The target is a poly(A) polymerase from Lachnospiraceae, possibly just one domain of it: MKLKDNLKGNIEIMEFLEAVKRCRGDVLFQTTEGDSLNLKSQLSEYIFLASALTNDIIQRGEIIIENPADLDYIEKFVD

The starting binder is a 76-residue miniprotein: DKEERVREIFRAMAEEAREALKEEYGSDVDIDDKEIIEYLVDEFIEDYRKYPFTIIPKSLWKSLFIVIIALLLLLL

Backbone model:
Amino acid sequence: MKLKDNLKGNIEIMEFLEAVKRCRGDVLFQTTEGDSLNLKSQLSEYIFLASALTNDIIQRGEIIIENPADLDYIEKFVD
Amino acid sequence: DKEERVREIFRAMAEEAREALKEEYGSDVDIDDKEIIEYLVDEFIEDYRKYPFTIIPKSLWKSLFIVIIALLLLLL
């Protein structure tokens, strides 16, 4: 099942990425441009951390959860 | 097919990062070796095979470039 929610504007990025690592399925970050990044990859973690450090707007994308059981980990970070 | 397109993107960004580092630091940084670029690209492709994506979002390309810069500096 896919769940499309936006990241909240005040989340702690490290806590969010740790929650993603606990997910059993894939967690995708999809932008308004239609592209998606798999947040479980090591490269994605680096990109998100760099984006947060440069004050880029990462919250403009949507979170897609492939496994509905993972919602418990992610729902506090999304709207 | 998609994997080769992704590899070309990573290689192009890594080459661009190498050129930026040479301009910023001049001859103090010697990263002309294509082996270093291919090593980074191979690591990115292995990660891509594990967790495929369609394309890295354009809004995140600057962040990816910064990651590549940091990784090149670690390999010196």

The site on the target has two main parts. One is a strand from G34 to N38, flanked by loop residues E33, K40 and S41. The other is a helical surface that includes Q42, L43, Y46, I47, S51 and I57. Nothing here has been measured: every structure and every effect on binding is a computed prediction. Each design is made from the best one so far, called the parent, and is judged against it.

Under the F10A variant, interaction with the target is predicted to be disfavoured. The substitution removes an aromatic ring from the binder's first helix, which may cost internal packing. Neither this design nor the parent can be placed reliably on the target, so contacts cannot explain the result.

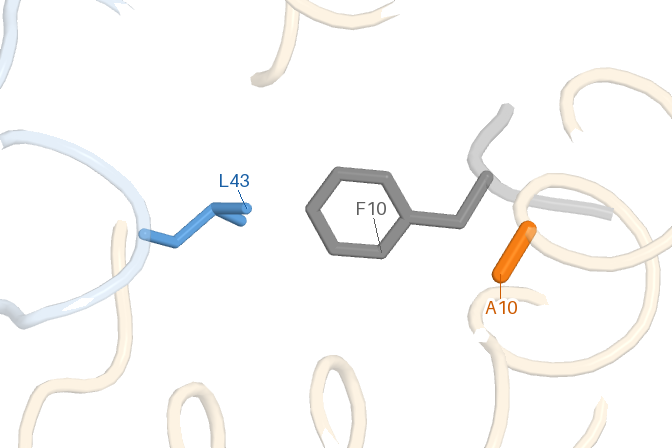
F10A with target L43, showing the old side chain in gray, the new one in orange and the target in blue. The close-ups each come from a single predicted structure, whose polar contacts are dashed; the description keeps to bonds found in a majority of the models.

Here's the takeaway for L64D: predicted binding deteriorates. The binder still has no settled position. Aspartate is charged and a poorer helix former than leucine, so it probably suits the hydrophobic third helix badly.

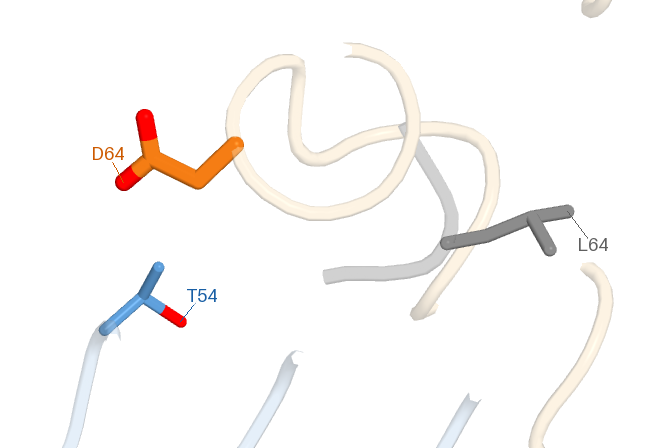
L64D with target T54.

Upon D47N, the complex is predicted to form less readily. This substitution in the second helix keeps the side chain's size but removes its charge. That hints at a role for the carboxylate, though the placement is too uncertain to identify a partner.

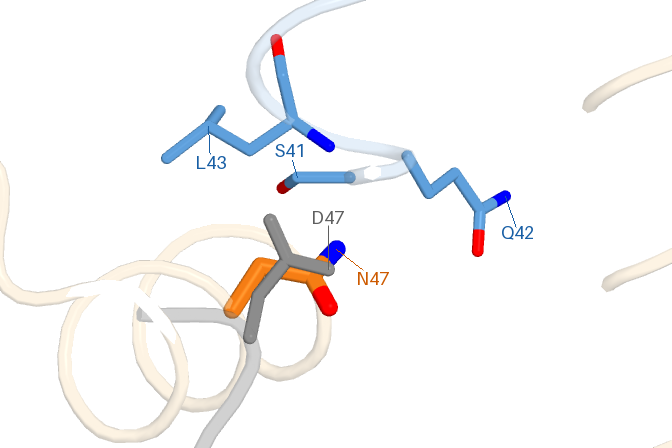
D47N with target S41, Q42 and L43.

With V67H, the modelled interaction is disfavoured. A small hydrophobic residue in the third helix becomes a larger, polar ring. The position may prefer a nonpolar group, but there are no dependable contacts to check this against.

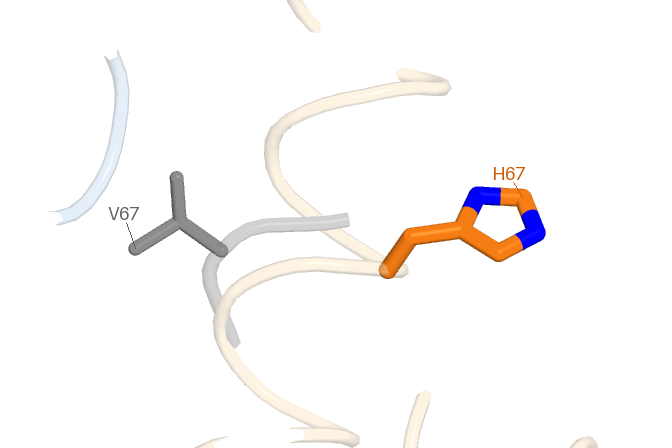
V67H, with no target residue close enough to draw.

The takeaway for I55K is that predicted binding deteriorates. Lysine puts a charge in place of a hydrophobic side chain in the loop between the binder's second and third helices. How that loop meets the target is unresolved, so the cause stays open.

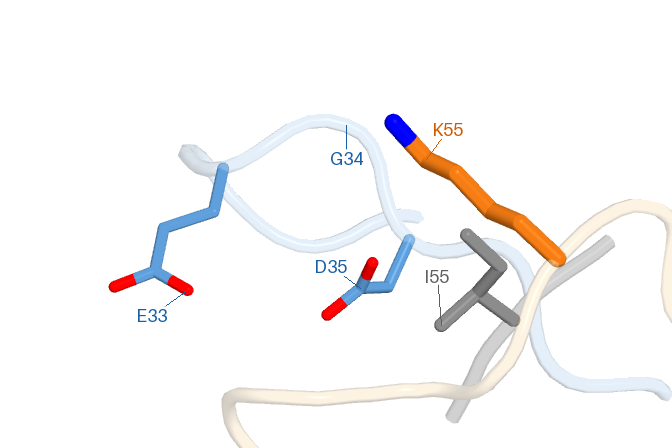
I55K with target E33, G34 and D35.

Upon K62V, the complex is expected to form less readily. The third helix loses a charge and gains a β-branched residue, which helices tend to accommodate less well. Without a reliable interface, that explanation is only a guess.

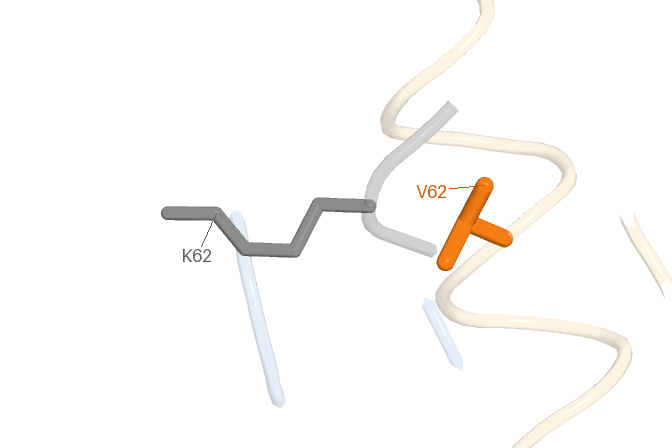
K62V, with no target residue in drawing range.

Under the combination of D47G, L60V and L64R, the predicted interaction is disfavoured. Glycine may loosen the second helix, while the third trades two leucines for a smaller residue and a charged one. The placement remains uncertain and the effects cannot be separated. The starting sequence is still the parent.

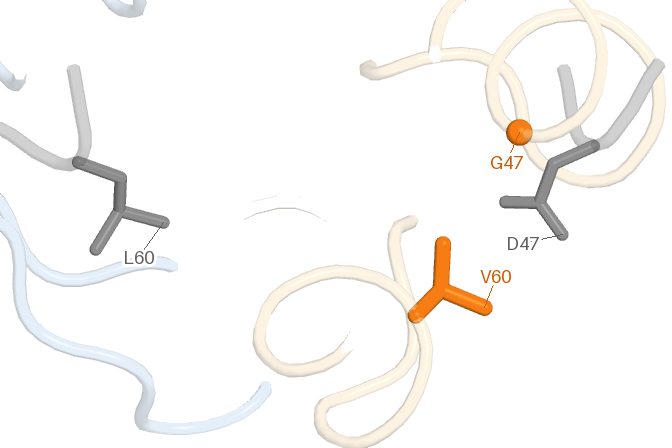
L60V and D47G, with no target residue near enough to show.

Here's the takeaway for I56R: predicted binding improves. The binder now takes a well-defined position, with loop residue R56 lying against target G34 and D35 and making a backbone hydrogen bond to D35. A positive side chain plausibly suits the acidic surroundings of target E33 and D35, although no salt bridge appears. I56R is carried forward, and the new parent gives us contacts to reason from.

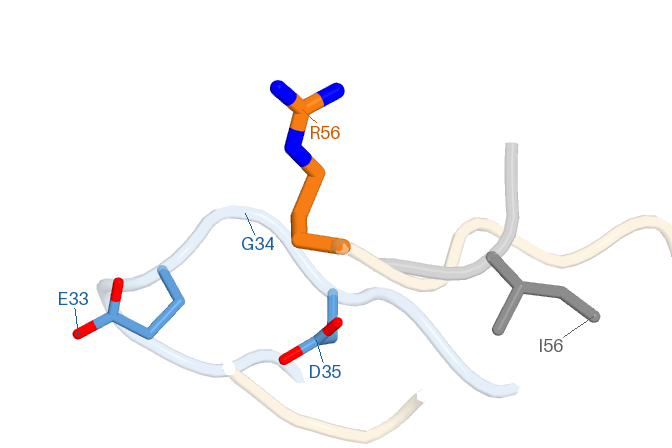
I56R with target E33, G34 and D35.

Upon Y51R and T54V together, the complex is predicted to form about as readily. In the binder's loop, R51 rests against target N38, K40 and S41 as tyrosine does, and adds a salt bridge to target D26. V54 keeps threonine's backbone-to-backbone hydrogen bond with target S36, which needs no side-chain hydroxyl. Binder D47 also gains hydrogen bonds to the backbone of target Q42 and L43. Extra contacts evidently need not add up to a better design, and the parent stays.

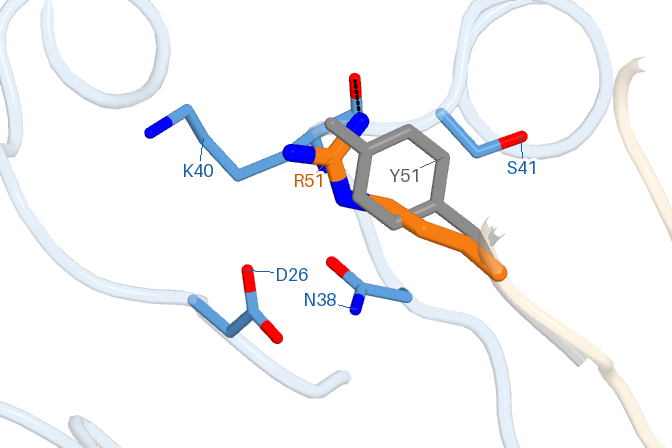
Y51R with target D26, N38, K40 and S41.

Under the D33E variant, the modelled interaction is essentially unaffected. This binder loop position has no persistent contact with the target as either residue, so lengthening the acid by one carbon presumably changes little. The substitution is not kept.

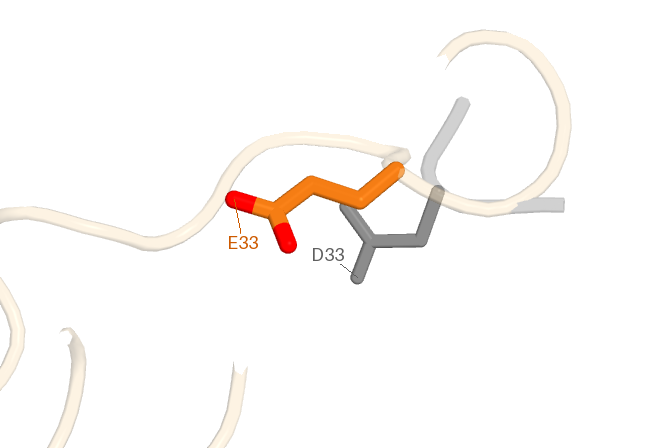
D33E, with no target residue close enough to draw.

For Y51M, predicted binding deteriorates sharply. The parent's Y51 sits against target N38, K40 and S41, whereas with methionine the whole binder loses its defined placement. Since arginine is tolerated here alongside T54V, an aromatic ring does not seem essential. Tyrosine and arginine both offer a flat group capable of hydrogen bonding, which may suit this polar patch better than a flexible, nonpolar chain.

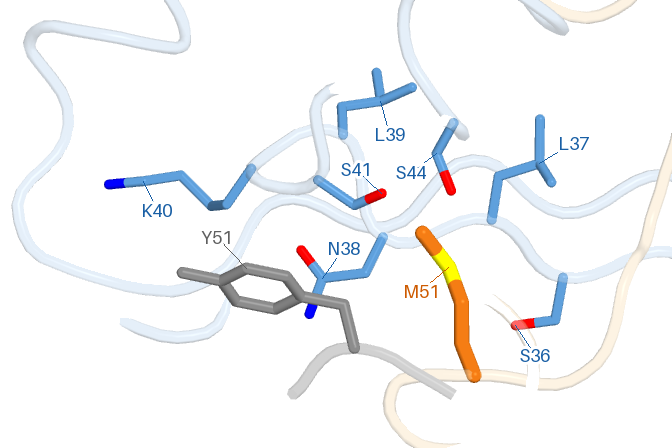
Y51M with target residues including N38, K40 and S41.

Upon D47S and I55K, the complex is predicted to form far less readily. In the parent, D47 hydrogen-bonds to target S41, and I55 nestles against target L37 and I47. The new design has no reliable placement. Serine may be too short to replace the aspartate, and lysine may fit poorly among hydrophobic neighbours, but this pair alone cannot apportion the loss.

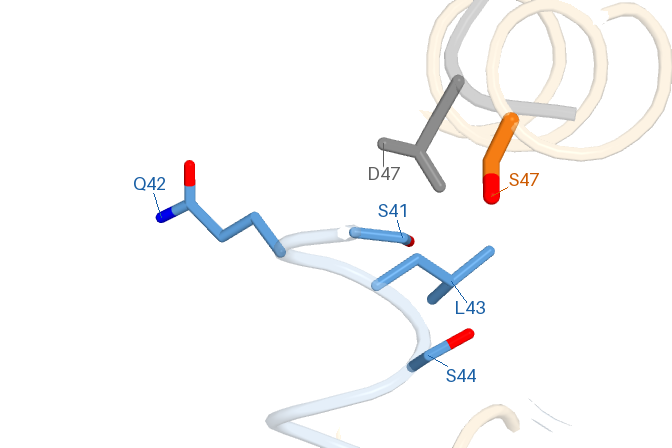
D47S with target S41, Q42, L43 and S44.

With I55K alone, now on the parent carrying R56, the predicted interaction is disfavoured. K55 gives up isoleucine's contacts with target L37 and I47 and only grazes target G34. The disturbance spreads: binder F53 leaves target L37 and L43, and binder T54 loses its backbone bond to target S36. New hydrogen bonds, from binder D47 to the backbone of target Q42 and L43 and from the backbone of binder K58 to target D35, apparently do not compensate. Isoleucine seems to help seat the loop. The loss is smaller than with the preceding pair, suggesting that D47S does harm of its own there.

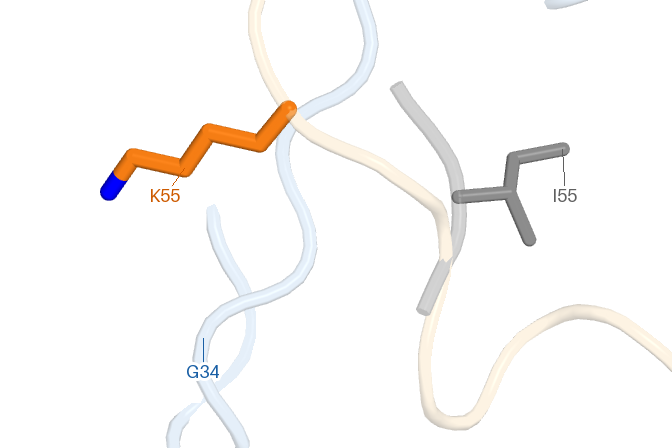
I55K with target G34.

The takeaway for F44M is that predicted binding improves. This second-helix residue touches target L43 both before and after, so the contacts do not explain the gain. Flexible methionine may fit around the leucine more comfortably than a rigid ring. Compare Y51M, where the same residue faces polar neighbours and fares much worse. F44M joins I56R in the parent.

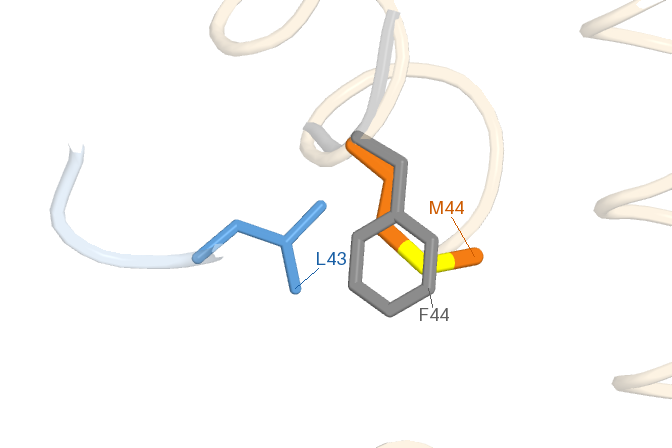
F44M with target L43.

Upon I9L, Y51W and F53L, the complex is expected to form more readily. Position 9, in the first helix, has no lasting target contact either way. W51 keeps the contacts with target N38, K40 and S41, consistent with a preference for a flat group that can hydrogen-bond. L53 touches only target L43, where phenylalanine also reaches L37 and I47. Binder I55 loses target L37, while binder L60 gains target I57. The hydrophobic contacts may have settled into a better arrangement, but no single substitution can take the credit. All three are carried forward.

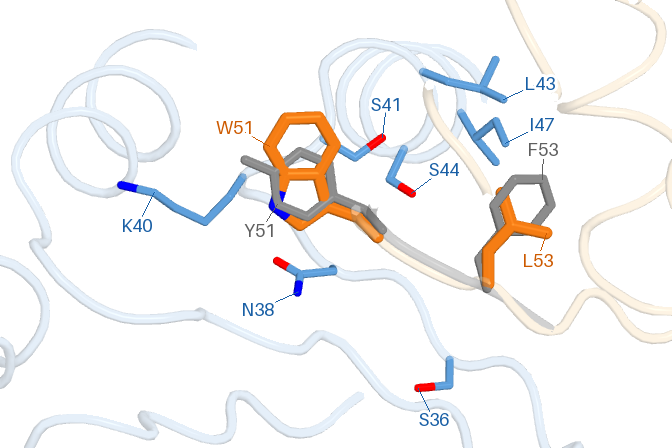
Y51W and F53L with target residues including N38, K40, S41, L43 and I47.

Under the D47H variant, interaction is predicted to be disfavoured. Histidine still leans on target L43 but loses aspartate's hydrogen bond to target S41. That serine lies just before a target helix, where exposed backbone NH groups generally welcome a negative charge. Such a preference would also fit the poorer designs containing asparagine, glycine or serine at this position. The parent keeps D47.

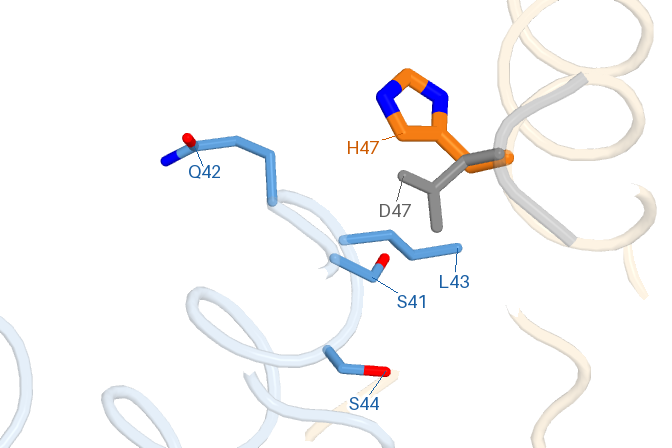
D47H with target S41, Q42, L43 and S44.

Here's the takeaway for T54S, I55N and R56K: predicted binding deteriorates greatly. In the parent, T54 pairs with the backbone of target S36, I55 touches target I47, and R56 lies along target G34 and D35, with a backbone bond to the latter. With all three changed, the binder's position becomes uncertain. A polar residue at 55 is a reasonable suspect given I55K, but losing β-branching at 54 or the guanidinium group at 56 could also matter. None is kept.

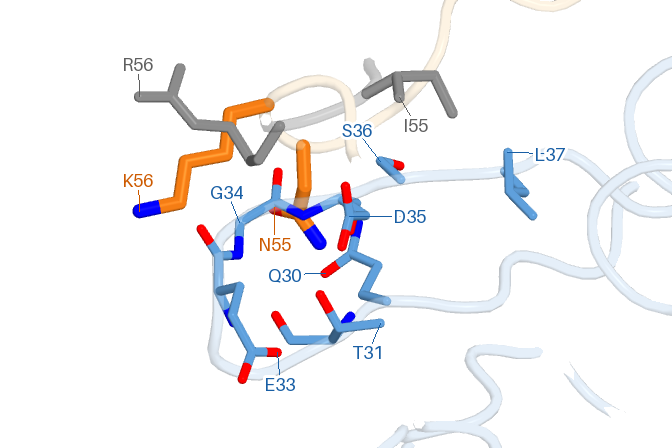
I55N and R56K with target residues including G34, D35, S36 and L37.

Upon T54V and P57S, the modelled complex forms more readily. V54 preserves the backbone pairing with target S36. Proline at 57 makes no steady contact, but serine touches target E33 and hydrogen-bonds to target D35 through both backbone and side chain. Binder D47 gains a bond to the backbone of target Q42, and binder S63 gains one to target S51. In exchange, binder S59 loses its contacts with target E33 and D35, and R56 stops packing against that aspartate while keeping its backbone bond. Serine supplies an NH and a hydroxyl that proline lacks, making it the likelier contributor, though it is not tested alone. Both substitutions enter the parent.

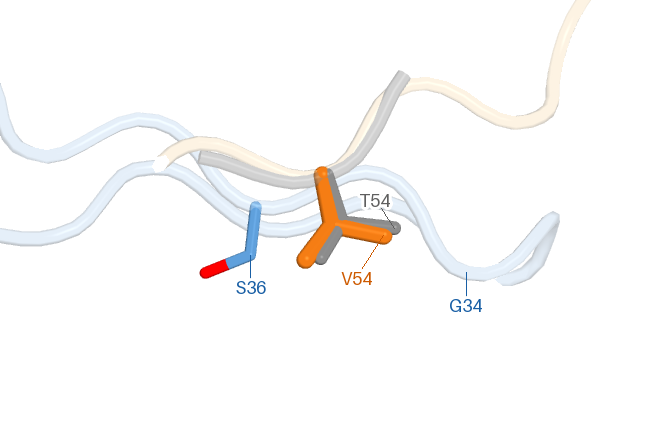
T54V with target G34 and S36.

With E38D, W51Y and S63A, the predicted interaction is about unchanged. Binder position 38, in the second helix, has no steady target contact in either form. Y51 covers target N38, K40 and S41 as tryptophan does. A63 loses serine's hydrogen bond to target S51 but still touches it and also meets target A50, while binder L71 loses contact with target Y46. Either these changes matter little or they offset one another, and the parent stays.

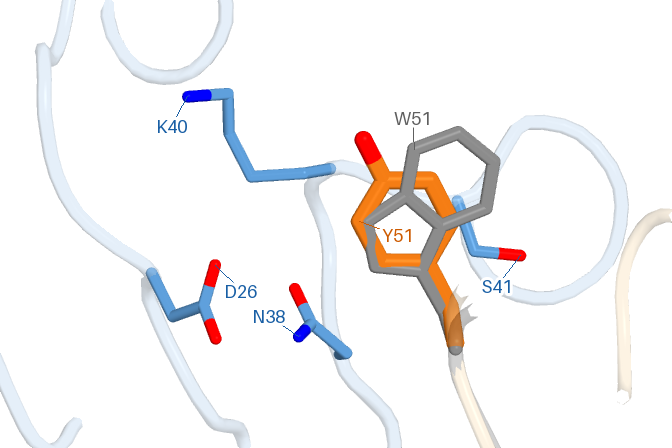
W51Y with target D26, N38, K40 and S41.

The best design overall carries I9L, F44M, Y51W, F53L, T54V, I56R and P57S. It is predicted to bind far better than the start, with a confidently modelled interface.

Its sequence is: DKEERVRELFRAMAEEAREALKEEYGSDVDIDDKEIIEYLVDEMIEDYRKWPLVIRSKSLWKSLFIVIIALLLLLL

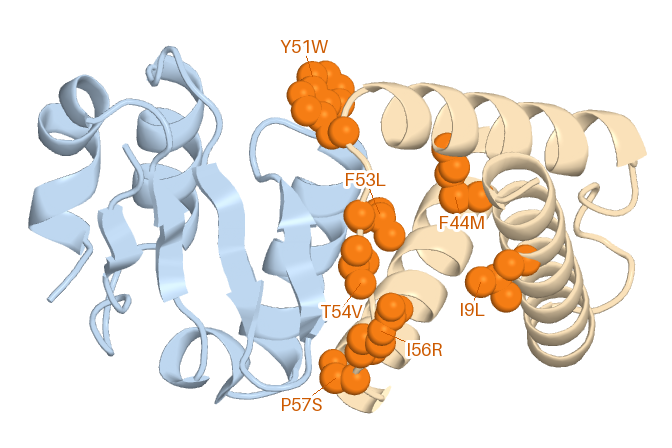
The whole final complex, with the target in pale blue, the binder in pale orange and side chains that differ from the start as orange spheres.

The predictions favour a binder whose loop runs along the target's strand. Binder position 54 pairs with target S36 through its backbone and accepts threonine or valine. Arginine at 56 lies by target G34 and D35, and serine at 57, introduced together with V54, offers hydrogen bonds to D35. At binder position 51, a broad side chain with a hydrogen-bonding group, such as tryptophan, tyrosine or arginine, suits target N38, K40 and S41. Position 47 favours aspartate, which engages target S41 and the backbone of Q42 and L43.

On the target's helical surface, the predictions favour mostly hydrophobic partners. Binder M44 and L53 meet target L43, with methionine preferred to phenylalanine at 44. Binder L60 reaches target L37 and I57, and binder L64, V67 and L71 cover target I47 and Y46, although the evidence for particular residues on this helix is thinner. A small serine or alanine at binder position 63 fits against target S51. The changes to avoid are methionine at 51, loss of the aspartate at 47, and charged or polar residues at 64 and 67. Position 55 is also best left hydrophobic, even though it is not among the final design's main contacts.